Shaping a nanobody against a type II secretion system protein

This site asks a binder to handle several kinds of chemistry at once. Lysines lie near a glutamate, aromatic rings need covering, and exposed backbone groups need hydrogen-bond partners in exchange for the water they lose. The target is a type II secretion system protein from Campylobacterota, possibly a single domain of it.

Target sequence: MHRQAILTQLGYSVSENTIAQLERVIANTVGFEHIEKHLITLHDALKPLHSFVALSSNKDYFKIKNEAHGDELIDEVNAIIAKWAEKYKVTLEKVPNKHTYYVIAYK

Starting nanobody: QVQLVESGGGMVQPGGSLRLSCAASGFTFSGDEMSWVRRAPGKGPEWVSYINPGGGQKLYADSVKGRFTISRDNAKNTLYLQMNSLKPEDTALYYCARDNEGSETPDYWGQGTQVTVSS

Modelled complex:
């Protein structure tokens, strides 16, 4: 139930594979219980800004994808992500040369 | 050599349907995240929808959720956008875009396909 709700809120179909992926990502994210609702809220806040939260295809992390177009909107979204991480004590790792951030852990 | 070619656009009345296709070549389509982006007249680009490589995550802008469906056929290297219940505000040039997760490879846009929704 709870894992299904997370998947649905993030736009995933619920399946054995997506549940297993989510479970690995949660297990790999130290302190996820402190991050969970803030991450989902961020996802909803970012969608009007062309950005969203997803599960990484390559690693066992959540990621925040800034898909905004134009330097001004890109900078606005990056600033939102940075302030969010500072406010909620989240460690992020930025992908080099992309506006994508892995969600590593609660500080 | 990376190519994305959109097709399936056209003129329809409000309430109509269209299915857009994006034919991909020059890269491993099945490993890439794909998006639809649109540009309305006089406006900047607007993200419409996203699909991960396996098709297990599909995301939509609030303005199209419930009306549009993104899908992919990795065997045919083709991305789709099924658009139902079309509205005049959906009028735009629609592009597909790709991203290679974990890589510095640049994102690409096709040339776009025009969708016009008018009475």
């Amino acid at each position: 139930m709870h894992r299904q709700a997370i998947l649905t809120q993030l736009g995933y179909s619920v399946s054995e594979n997506t549940i297993a992926q989510l479970e690995r990502v949660i297990a790999n994210t130290v302190g996820f219980e402190h991050i969970e609702k803030h991450l989902i809220t961020l996802h909803d806040a970012l969608k009007p800004l062309h950005s969203f939260v997803a599960l990484s295809s390559n690693k066992d992390y959540f990621k925040i994808k800034n898909e905004a177009h134009g330097d001004e909107l890109i900078d606005e979204v990056n600033a939102i992500i940075a302030k969010w991480a500072e406010k909620y004590k989240v460690t992020l790792e930025k992908v080099p040369n992309k506006h994508t951030y892995y969600v590593i852990a609660y500080k | 050599q990376v190519q994305l070619v959109e097709s399936g656009g056209g003129m329809v009345q409000p309430g109509g349907s269209l299915r857009l296709s994006c034919a991909a070549s020059g890269f491993t389509f099945s490993g890439d995240e794909m998006s639809w982006v649109r540009r309305a007249p006089g406006k900047g680009p607007e993200w419409v929808s996203y699909i991960n490589p396996g098709g297990g995550q599909k995301l939509y802008a609030d303005s199209v959720k419930g009306r549009f469906t993104i899908s992919r056929d990795n065997a045919k290297n083709t991305l789709y956008l099924q658009m139902n219940s079309l509205k005049p505000e959906d009028t735009a040039l629609y592009y597909c875009a790709r991203d290679n997760e974990g890589s510095e490879t640049p994102d690409y846009w096709g040339q776009g396909t025009q969708v016009t929704v008018s009475s």

All structures here are computed, and each mutation's effect is inferred from those predictions rather than measured. Residues are numbered sequentially along each chain, not by an antibody scheme. Each mutant is built on and compared with the template, the best design so far.

The first mutant combines Q57W in CDR2 with G102L and S103E in CDR3, and predicted binding is reduced. In the template, Q57 hydrogen-bonds to target Y12 and the backbone of target L10 and V53. The binder's G102 only grazes the target, while its S103 makes a backbone hydrogen bond to target K98. The mutant has no reliable pose, and the loss cannot be assigned to one mutation.

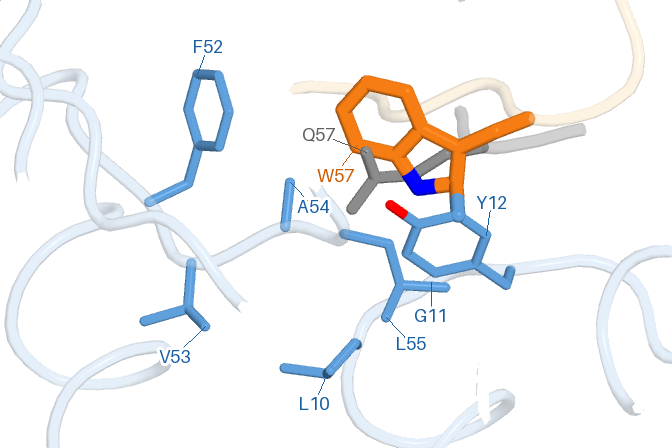
Q57W near target L10, Y12 and V53, with the old side chain gray, the new one orange and target residues blue. These views use one predicted model apiece and draw its polar contacts as dashes; only those that persist from model to model count as bonds in the text.

Y50M is expected to give a weaker binder. The CDR2 tyrosine rests against target F52 and K65, and a flexible methionine may replace its flat ring poorly, though the mutant's placement is uncertain.

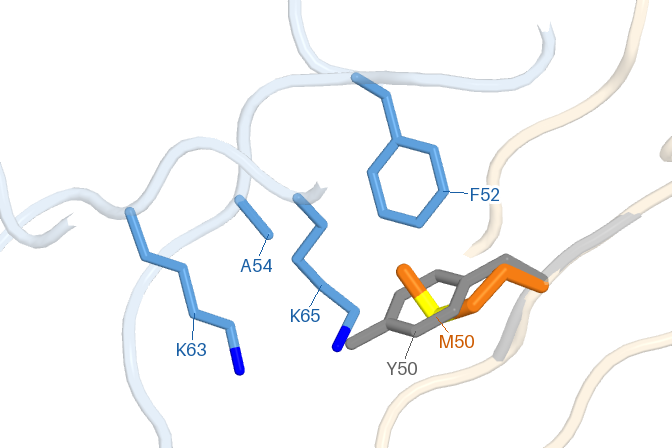
Y50M laid onto the template's pose, near target F52 and K65.

With Q57W alone, predicted binding is greatly reduced. Besides making hydrogen bonds, the glutamine fits against target Y12 and A54. No dependable pose emerges with tryptophan, which is bulkier and cannot both donate and accept hydrogen bonds as an amide does.

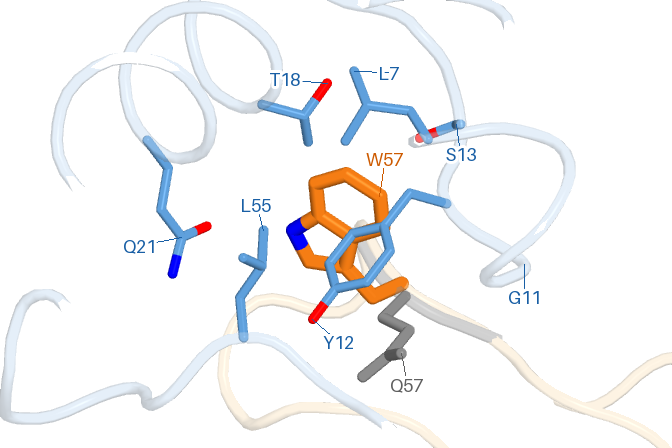
Q57W laid onto the template's pose, near target G11, Y12 and S13.

The L59S mutant is expected to be a much weaker binder. Leucine lies against target H43 and F52, and a small polar serine probably leaves those rings uncovered, although its contacts cannot be modelled with confidence.

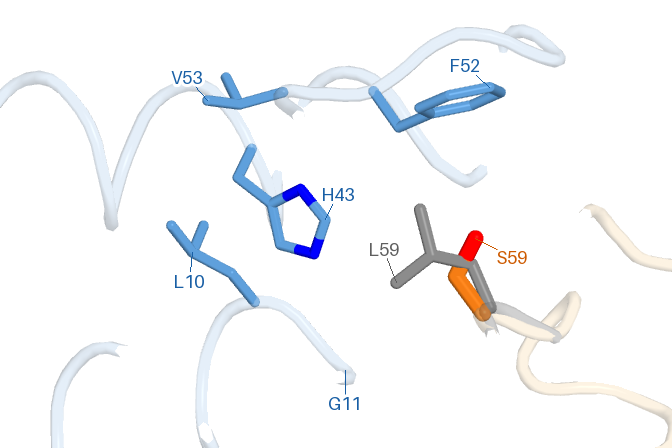
L59S laid onto the template's pose, near target H43 and F52.

Together, G56F, L59V and S103W reduce predicted binding. The original residues supply, respectively, a backbone hydrogen bond with target S13, packing against target H43 and F52, and a backbone hydrogen bond to target K98. With three mutations and no trustworthy pose, the cause stays open.

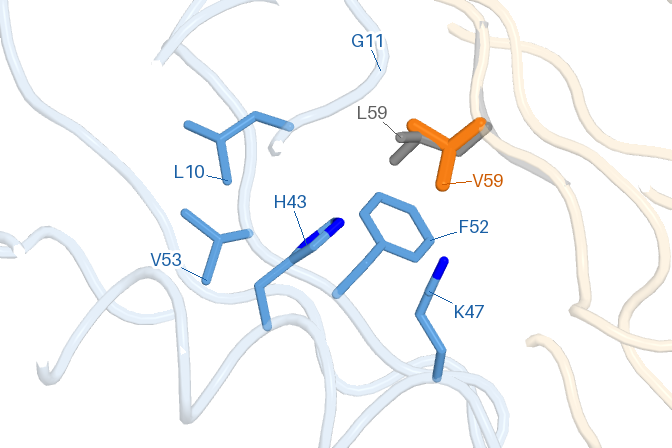
L59V laid onto the template's pose, near target H43, K47 and F52.

G56D greatly improves predicted binding, and this mutant becomes the template. Aspartate keeps the backbone-to-backbone hydrogen bond with target S13 and adds a side chain that meets target T18. A short polar group plausibly suits this hydroxyl-bearing patch. The gain comes even though the binder's W47, Y50 and P53 lose contact with target F52, K65 and S57, respectively.

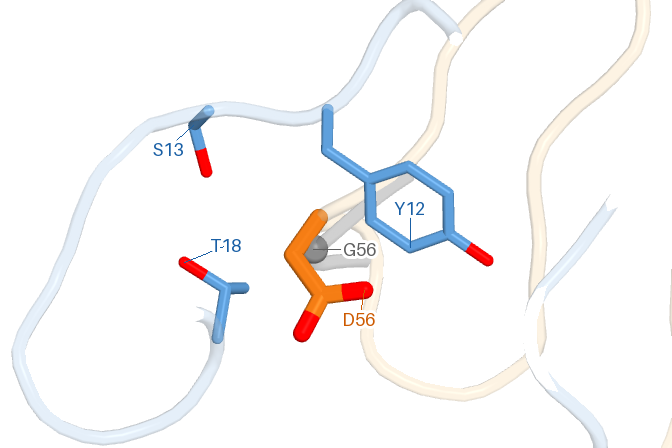
G56D beside target Y12, S13 and T18.

Combining Y50R, L59V and D107E is expected to make a far weaker binder. Both Y50 and L59 of the template lean on target F52, while its D107 sits near the like-charged target E67. Disturbing two partners of one ring may be costly, but the mutant cannot be placed reliably and the effects cannot be separated.

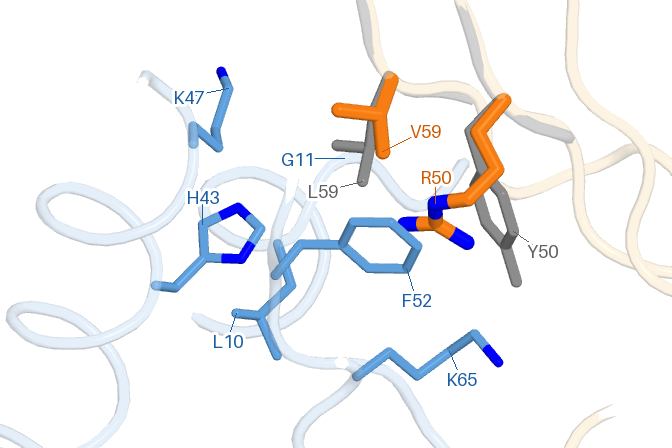
L59V and Y50R laid onto the template's pose, near target H43, F52 and K65.

Predicted binding is reduced by L59F. Phenylalanine still reaches target H43 and F52, but the neighboring binder residue K58 loses its backbone hydrogen bond with target G11. The larger ring may nudge CDR2 out of position, suggesting that size matters here along with hydrophobicity.

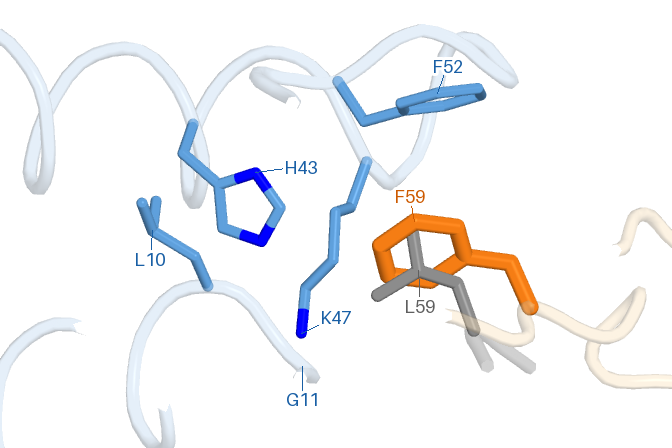
L59F beside target G11, H43 and F52.

Y50L sharply reduces predicted binding. Where tyrosine touches target F52, leucine finds no steady partner, and the nanobody shifts. Its W47 moves from target H50 to F52, and its D56 loses the backbone bond with target S13. Taken with Y50M, this suggests that aliphatic side chains cannot stand in for the tyrosine.

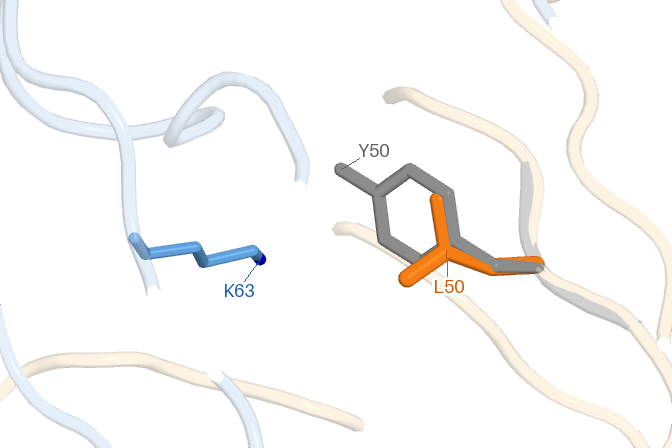
Y50L near target K63, with the template laid onto the new pose.

The D56F mutant is expected to be a weaker binder. Phenylalanine retains both the backbone bond with target S13 and the contact with target T18, so the contacts alone do not explain the loss.

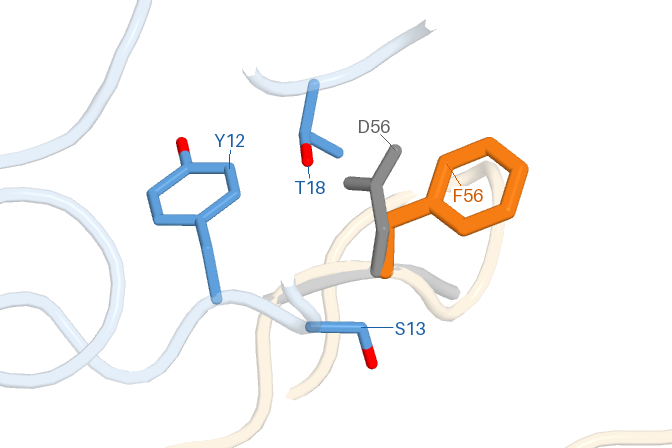
D56F beside target Y12, S13 and T18.

With D56L, predicted binding is also reduced. The contacts with target S13 and T18 again survive, hinting that aspartate's charge or compactness matters beyond simply reaching the threonine.

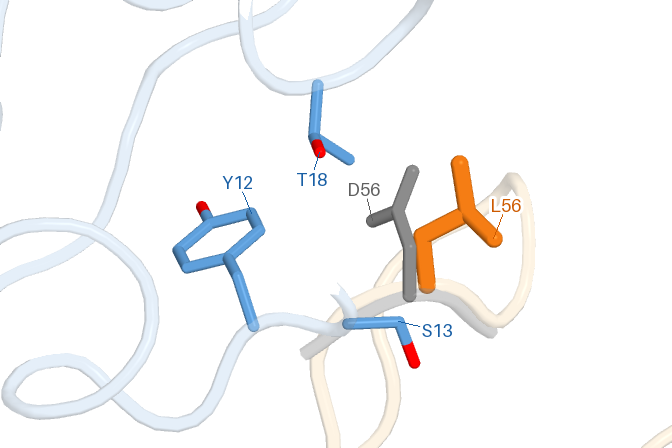
D56L beside target Y12, S13 and T18.

G102Y is expected to give a stronger binder, and it joins G56D in the template. Glycine only brushes target K98, and tyrosine adds just a glancing contact with target N58. That explains little, although replacing glycine may steady CDR3.

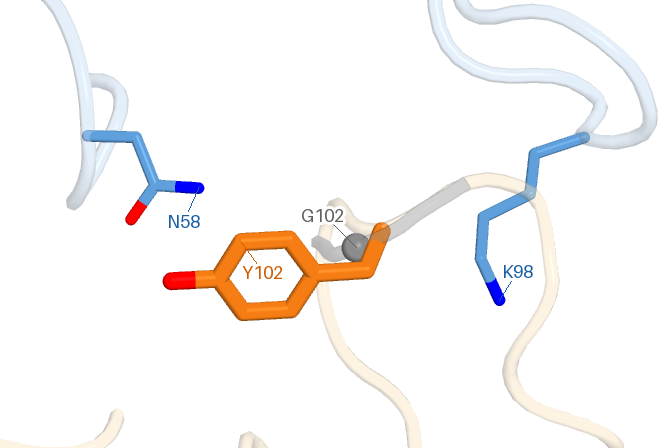
G102Y near target N58 and K98.

D56M greatly reduces predicted binding. Aspartate sits against target S13 and T18, whereas the methionine mutant has no credible pose. Like phenylalanine and leucine, methionine may be too large or too nonpolar to replace it.

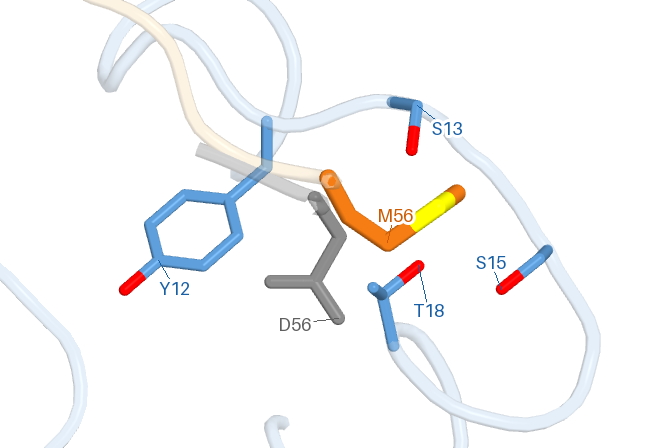
D56M laid onto the template's pose, near target Y12, S13 and T18.

A mutant carrying Y102V, T105S and D107Y in CDR3 has improved predicted binding and becomes the template. Valine settles against target N58, which tyrosine only skims. Serine gives up threonine's backbone hydrogen bond to target K98, and the new Y107 lightly touches target E67 and H69. The binder's E101 also gains packing against target Y102. Closer loop packing or less negative charge near target E67 could help, but no single mutation can be credited.

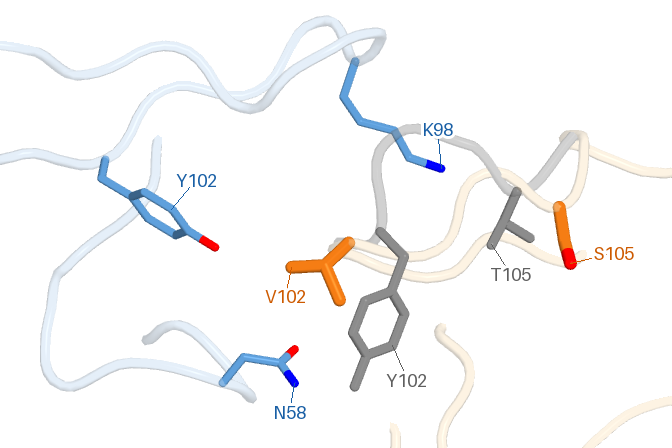
Y102V and T105S near target N58, K98 and Y102.

The reversal S105T leaves predicted binding essentially unchanged, so the template keeps serine. Either residue makes only marginal contact with target K98. The preceding gain therefore probably comes from Y102V, D107Y or both.

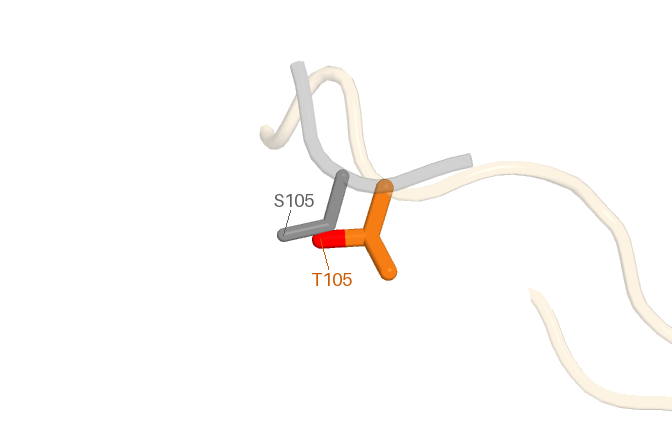
S105T, with no target residue close enough to be drawn.

E101N is expected to produce a much weaker binder. Glutamate forms a salt bridge with target K63 and hydrogen-bonds to the target's S56, Y102 and S57 backbone. The shorter, neutral asparagine keeps none of these and merely grazes target K98. The binder's D99 and N100 also lose their bonds to that lysine, and its V102 leaves target N58, suggesting that glutamate anchors the loop.

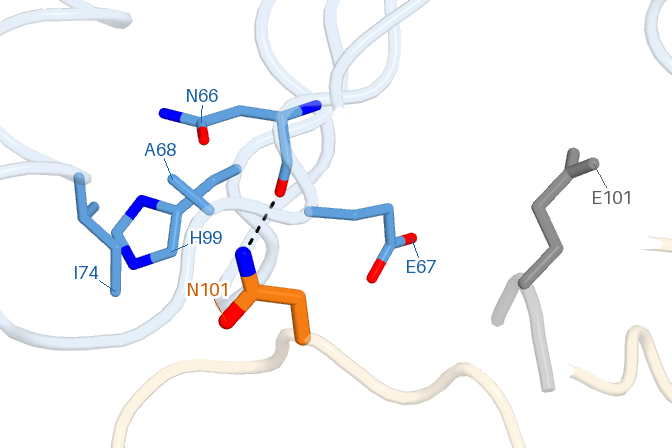
E101N near target N66, E67 and H99, with the template laid onto the new pose.

The best design in the series carries G56D, G102V, T105S and D107Y, and it is expected to be a much stronger binder than the start, with a confidently modelled interface.

Final nanobody: QVQLVESGGGMVQPGGSLRLSCAASGFTFSGDEMSWVRRAPGKGPEWVSYINPGGDQKLYADSVKGRFTISRDNAKNTLYLQMNSLKPEDTALYYCARDNEVSESPYYWGQGTQVTVSS

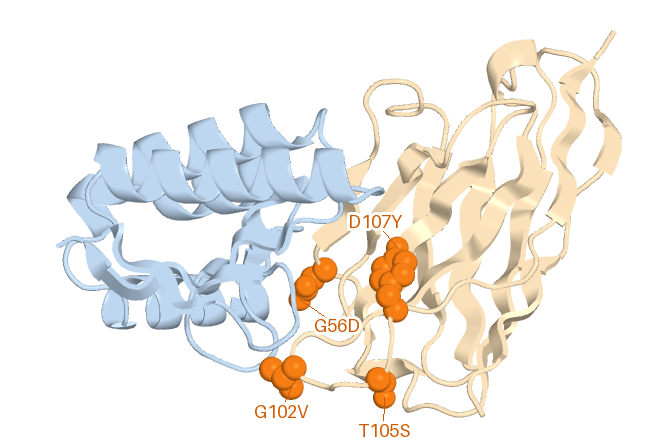
The final complex, with the target pale blue, the binder pale orange and side chains that differ from the start as orange spheres.

The predictions favor a binder that holds this target through both CDR2 and CDR3. In CDR2, they prefer a compact aspartate at 56 beside target T18, a glutamine at 57 to pair with the target backbone, and tyrosine at 50 with a mid-sized leucine at 59 around target F52. In CDR3, they favor the reach and charge of glutamate at 101 for target K63. Valine at 102 and tyrosine at 107 do well together, while 105 accepts serine or threonine. The binder's E33 and D99 form further salt bridges to target lysines, though neither is varied here.

The changes to avoid, by these predictions, are large hydrophobic replacements for aspartate at 56, tryptophan at 57, aliphatic residues at 50, a small polar or larger aromatic residue at 59, and a shorter, neutral side chain at 101.